Here is our target, a phage gp6-like head-tail connector protein from Fructilactobacillus fructivorans: MPELNDFKDTIKVLGNDEDSLLQGYLNVAEANVQNAVGSNVPGFFERDEIRDAYNICVYSLAGAFYTYRIALSDTPTYDVSFTYKSLIGFMRSKYDVLESEQNEDDDNG

And here is the nanobody we start from: QVQLVESGGGLVQAGGSLRLSCAASGSISRILGMGWYRQAPGKQRELVAAIFIGGIILYADSVKGRFTLSRDNAKNTVYLQMNSLKPEDTAVYYCNVDKFRDYWGQGTQVTVSS

The site is mostly helical. It takes in the target's Thr10 and Ile11, a stretch from Asp52 to Tyr68 and another from Phe82 to Phe90, with Lys12 and Ser81 on loops. We number each chain sequentially, without an antibody scheme. All the structures and binding changes you will meet are computed, and none has been confirmed by measurement. Each design is compared with its parent, the best one so far.

We begin with three swaps in the binder: Arg30 to Gly in CDR1, and Arg101 to Lys and Asp102 to Gln in CDR3. Arg30 rests on the target's Lys12, and Arg101 on its Tyr68. Asp102 lies against the target's Ser81 and Phe82, hydrogen bonding to the latter's backbone.

This design is predicted to be a stronger hit, and becomes the parent. Gly30 only grazes Lys12, Lys101 meets both Thr67 and Tyr68, and Gln102 keeps just Ser81. The binder's Asp98 also gives up its hydrogen bonds to the target's Ser60 and Ser81. Removing a positive charge beside Lys12 may help, but we cannot divide the credit.

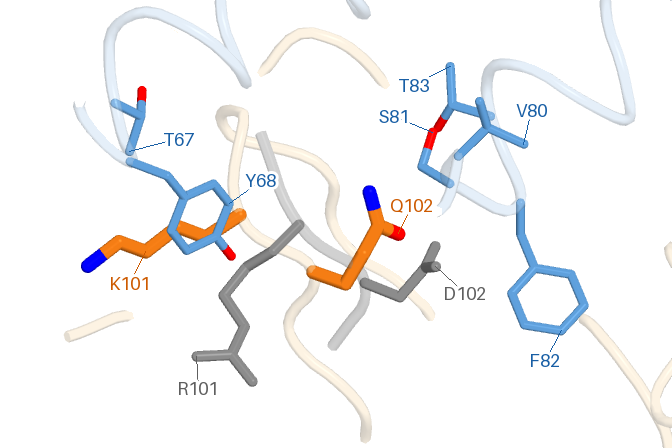
The binder's Asp102 to Gln and Arg101 to Lys by the target's Thr67, Tyr68, Ser81 and Phe82, with old side chains gray, new ones orange and target residues blue. These views use one predicted model apiece and draw its polar contacts as dashes; some don't hold up in repeat predictions, and the text doesn't count them.

Now take the binder's Ile56 to Val, in CDR2. The isoleucine touches the target's Asp52, Ala53 and its own Ile56. Predicted engagement holds steady, and the parent stays. Valine, one carbon smaller, loses only Ala53, so that contact seems dispensable.

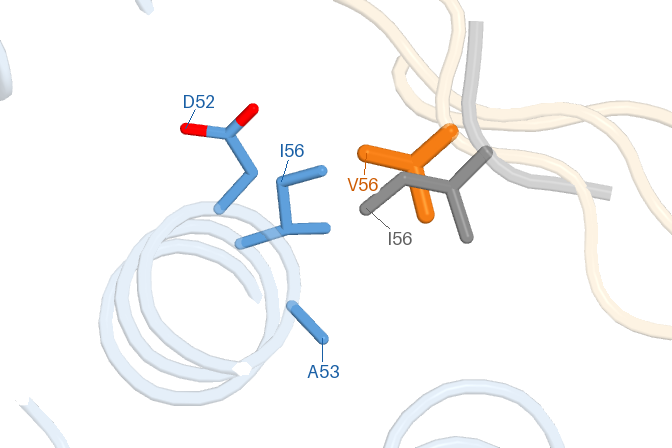
The binder's Ile56 to Val beside the target's Asp52, Ala53 and Ile56.

Over in CDR3, we swap Phe100 to Val. The ring sits among the target's Thr10, Ile11, Ser60 and Gly63. With valine in place, the binder is expected to fall far short of the parent, and no reliable bound arrangement emerges. Glycine has no side chain, so Gly63 probably leaves a hollow that a ring can fill and valine cannot.

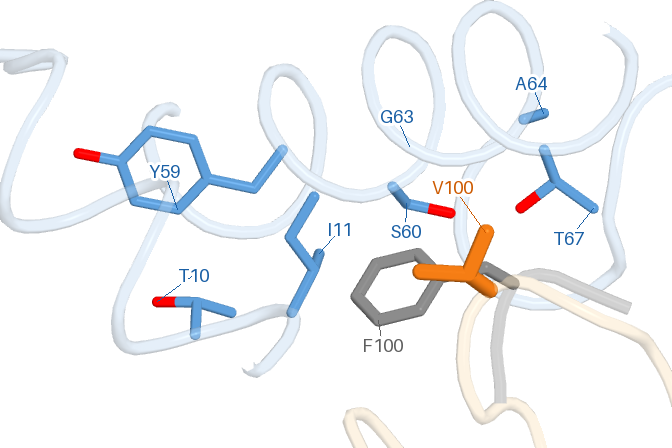
The binder's Phe100 to Val near the target's Thr10, Ile11, Ser60 and Gly63.

The next design combines Gly30 to Asn, Leu32 to Tyr and Leu58 to Ala. Gly30 brushes the target's Lys12, while Leu32, also in CDR1, meets its Ile56 and Ser60. Leu58, in CDR2, covers its Ser86, Leu87 and Phe90.

The modelled interface binds far worse, and the binder cannot be placed with confidence. Tyrosine may crowd the helix, or alanine may leave a greasy patch uncovered; this design cannot tell us which.

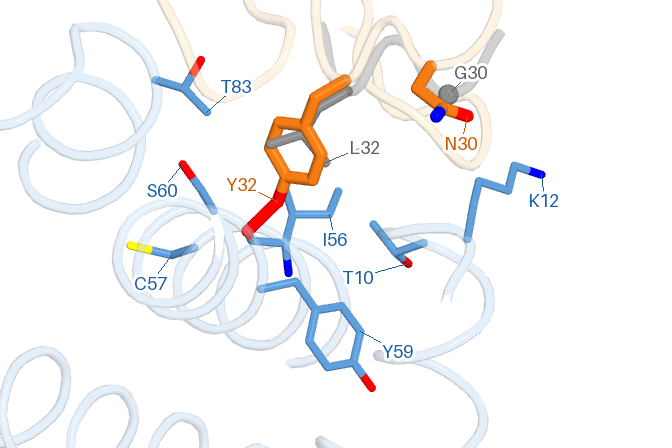
The binder's Leu32 to Tyr and Gly30 to Asn near the target's Lys12, Ile56 and Ser60.

What about Leu32 to Glu alone, at that same contact with the target's Ile56 and Ser60? This form is predicted to grip much less tightly, again with no dependable docking. The likely cost is burying a charge, since a carboxylate gives up water reluctantly.

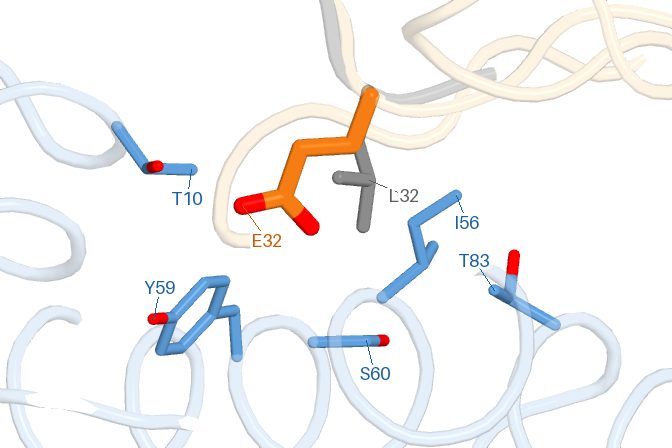
The binder's Leu32 to Glu, laid onto the earlier design's pose, by the target's Ile56 and Ser60.

Back in CDR2, we swap Ile53 to Leu, where the isoleucine leans on the target's Ile56. The prediction flags this as possibly neutral for affinity, so we keep the parent. Leucine makes the same contact, suggesting that either branching pattern will do.

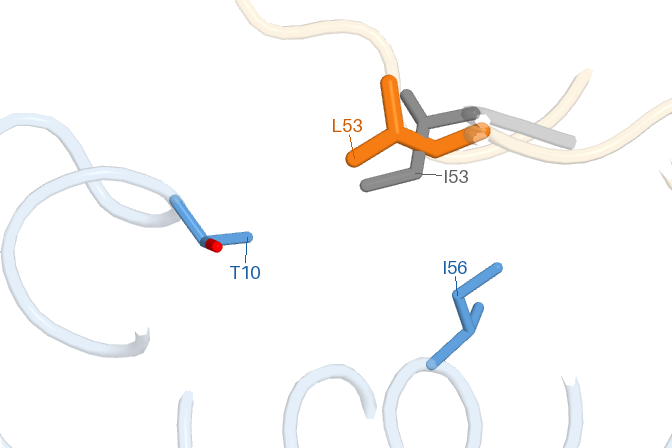
The binder's Ile53 to Leu beside the target's Thr10 and Ile56.

Next comes Ser29 to Glu, in CDR1, where serine just skims the target's Lys12. We get a predicted hit comparable to the parent, and leave the swap behind. You might expect a salt bridge, but the glutamate makes no lasting contact and probably stays in water.

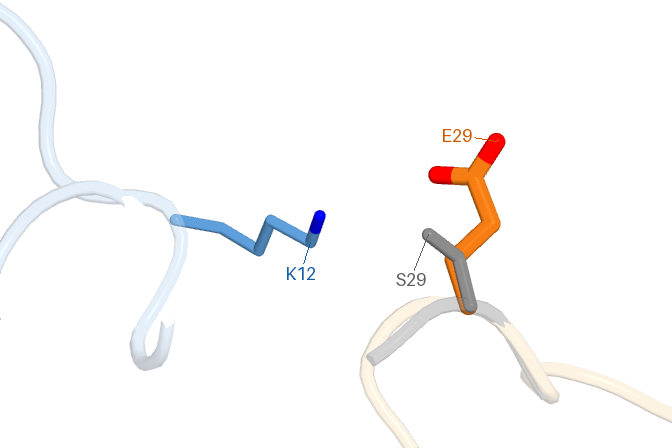
The binder's Ser29 to Glu near the target's Lys12.

Now we combine Gly30 to Ser, Ile56 to Val and Phe100 to Leu. On the target, Gly30 grazes Lys12; the binder's Ile56 meets Asp52, Ala53 and Ile56; and Phe100 meets Thr10, Ile11, Ser60 and Gly63.

Engagement is expected to fade sharply, and no trustworthy complex forms. Since Val56 was tolerated alone and Val100 was not, losing the ring is our main suspect, though it is not isolated here.

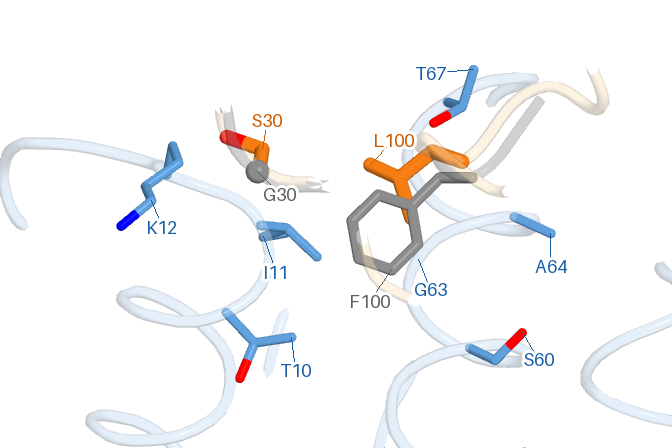
The binder's Phe100 to Leu and Gly30 to Ser near the target's Thr10, Ile11, Lys12 and Gly63.

We return to the binder's Leu32, against the target's Ile56 and Ser60, and swap it to Met. In the model this binder appears to match the parent, which stays. Methionine keeps Ser60 and trades Ile56 for Thr10 and Tyr59. A flexible nonpolar chain seems to fit, though its wider reach buys nothing.

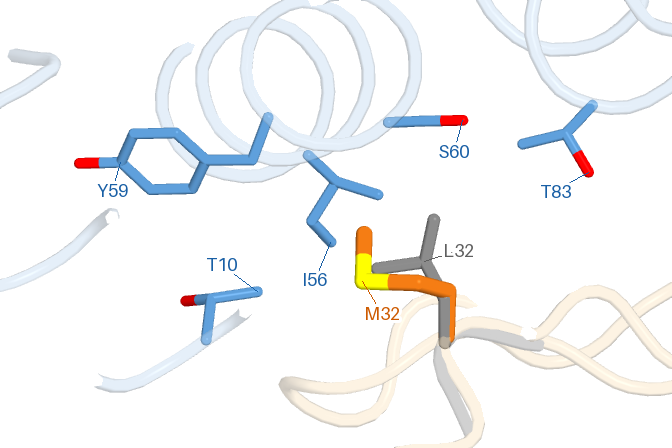
The binder's Leu32 to Met among the target's Thr10, Ile56, Tyr59 and Ser60.

Then we swap Phe100 to Trp, at the contact with the target's Thr10, Ile11, Ser60 and Gly63. This interface is computed to bind far worse, and its geometry is left uncertain. Taken with valine, that suggests a closely fitted hollow, where even another aromatic can be too large.

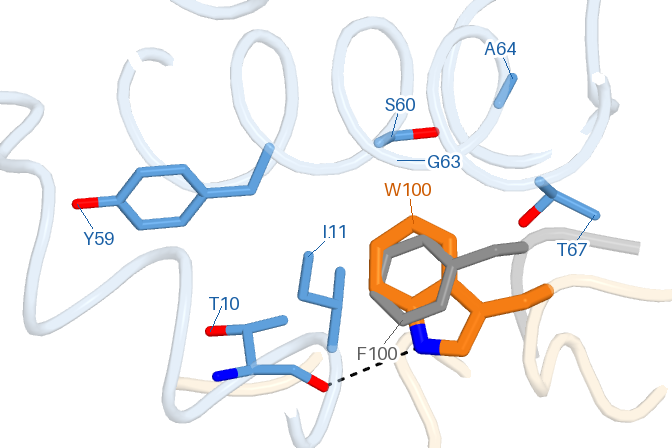
The binder's Phe100 to Trp near the target's Thr10, Ile11, Ser60 and Gly63.

One residue along is Lys101 to Ile. The lysine lies across the target's Thr67 and Tyr68. The isoleucine form has a much looser predicted grip. It keeps Thr67 but loses Tyr68, which both lysine and arginine reach. Length probably matters, and a positive charge may also suit the tyrosine ring.

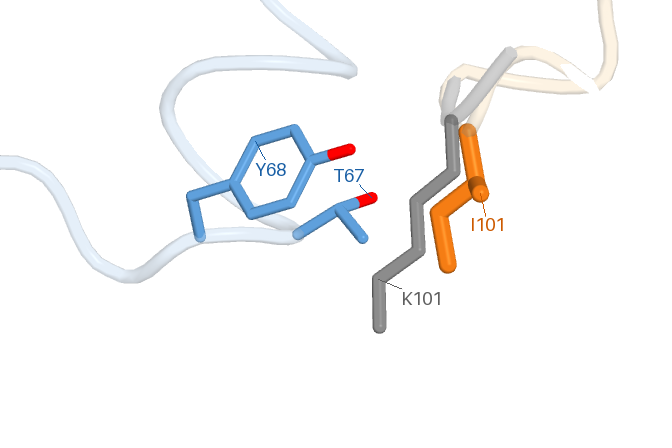
The binder's Lys101 to Ile beside the target's Thr67 and Tyr68.

Now try Leu32 to Ile, where leucine touches the target's Ile56 and Ser60. The prediction flags a possible affinity gain, and this becomes our parent. Isoleucine retains only Ser60, so the contacts do not explain the improvement. Perhaps branching nearer the backbone steadies the loop.

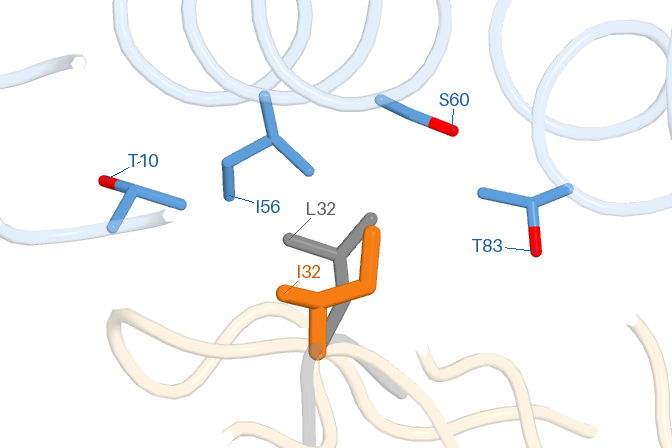
The binder's Leu32 to Ile near the target's Ile56 and Ser60.

At the base of CDR3, we swap Asn96 to Arg. The asparagine makes only glancing contact with the target's Thr83. The result is a far weaker predicted hit.

Arginine reaches the target's Phe82, and the binder's Ile32 picks up Thr83. But in the framework, Arg45 comes off Phe82, and Tyr37 loses its hydrogen bonds to Ser86 and the Phe82 backbone. The bulky newcomer seems to displace better contacts than it makes.

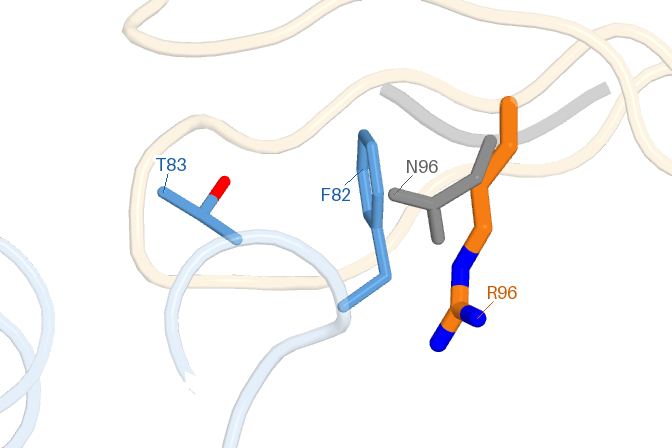
The binder's Asn96 to Arg beside the target's Phe82 and Thr83.

In CDR2, we swap Phe52 to Val. This ring spans the target's Ile56, Thr83 and Leu87. Modelled engagement drops steeply. Valine keeps the first two but misses Leu87, and a regained hydrogen bond from the binder's Asp98 to the target's Ser81 does not compensate. Bridging these helices probably takes a large side chain.

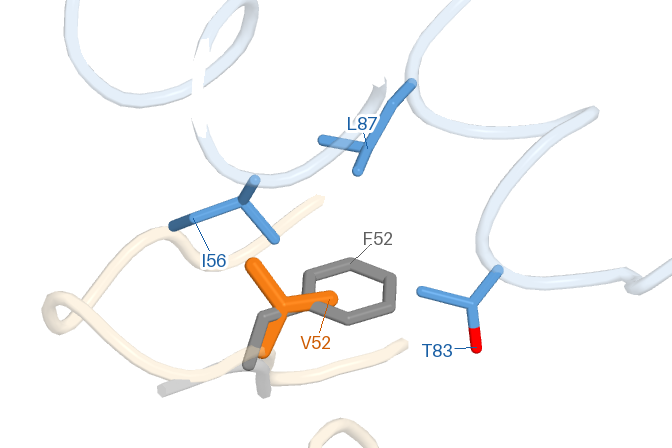
The binder's Phe52 to Val among the target's Ile56, Thr83 and Leu87.

Suppose Phe52 to Val comes with Ser29 to Phe and Ile32 to Phe. Ser29 skims the target's Lys12, Ile32 rests on its Ser60, and Phe52 spans its Ile56, Thr83 and Leu87. This binder is predicted to underperform the parent badly, with no convincing placement. Val52 was already costly alone, so we can say only that the added rings do not rescue it.

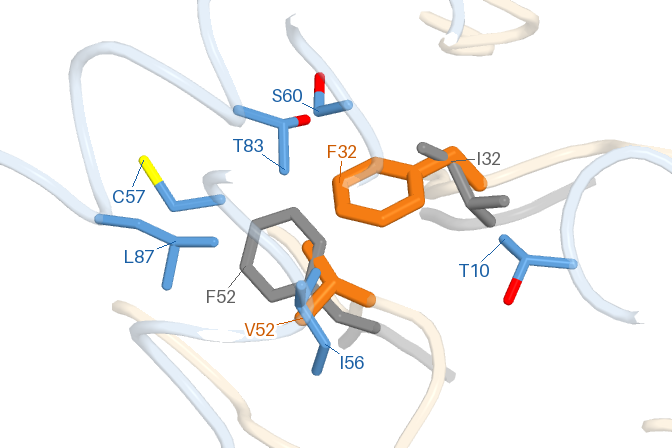
The binder's Phe52 to Val and Ile32 to Phe near the target's Ile56, Ser60, Thr83 and Leu87.

We revisit Ile53 to Leu on the current parent, where isoleucine still touches the target's Ile56. The computed interface binds about the same, so the parent stands. Leucine keeps that contact, while the binder's Phe52 loses it and Tyr37 loses its bond to the target's Phe82 backbone. Apparently those small shifts are affordable.

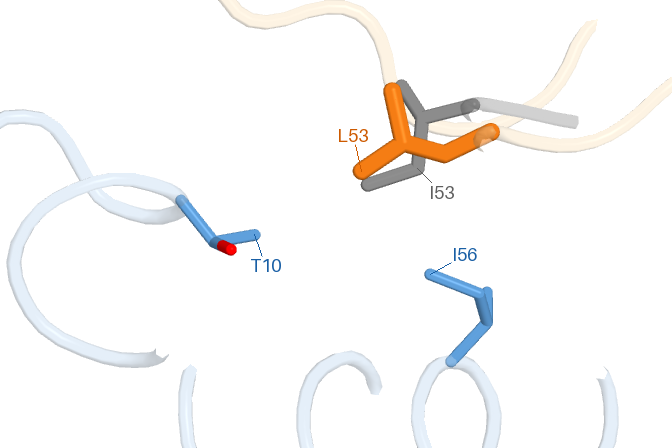
The binder's Ile53 to Leu, on the Ile32 parent, by the target's Thr10 and Ile56.

Next door, we swap Gly54 to Lys. The glycine has no consistent contact with the target. This form is predicted to grip more tightly, and we carry it forward.

Lysine lies against the target's Asp52 and Ile56. Its carbon chain probably suits the isoleucine and its charge the aspartate, though a salt bridge is not established. Meanwhile, the binder's Ile56 leaves the target's Ala53, and Tyr37 loses its bond to the target's Phe82 backbone.

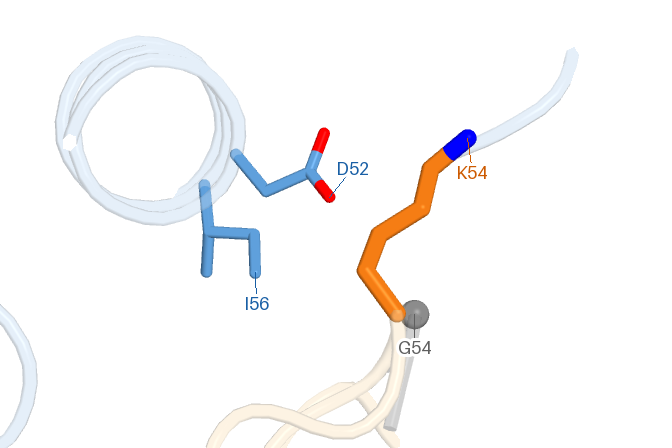
The binder's Gly54 to Lys beside the target's Asp52 and Ile56.

That gives us our best design, with Gly30, Ile32, Lys54, Lys101 and Gln102. It is predicted to bind far better than the start, through a confidently modelled interface, and here is its sequence: QVQLVESGGGLVQAGGSLRLSCAASGSISGIIGMGWYRQAPGKQRELVAAIFIKGIILYADSVKGRFTLSRDNAKNTVYLQMNSLKPEDTAVYYCNVDKFKQYWGQGTQVTVSS

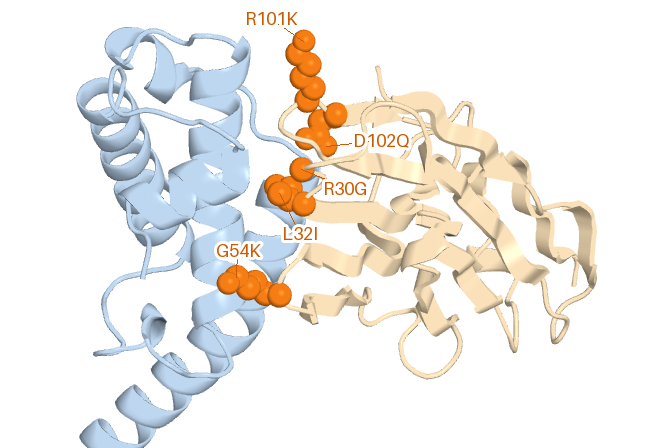
The whole final complex, with the target pale blue, the binder pale orange and the side chains that differ from the start as orange spheres.

So what does this target want from a binder? The predictions favor two phenylalanines: Phe100 over the target's Gly63, and Phe52 reaching from its Ile56 to Leu87. They favor a medium nonpolar residue at binder position 32, ideally isoleucine, a long basic one at 101 toward the target's Tyr68, and lysine at 54 beside its Asp52. Binder positions 53 and 56 tolerate the conservative nonpolar swaps we tried.

Around these, the binder's Tyr37, Arg45 and Trp104 gather on the target's Phe82, Leu47 and Leu58 cover the Ser86 region, and Asp98 hydrogen bonds to Thr83, though none was varied alone. The predictions argue against resizing Phe100, shrinking Phe52, putting glutamate at 32 or isoleucine at 101, and crowding the framework with arginine at 96.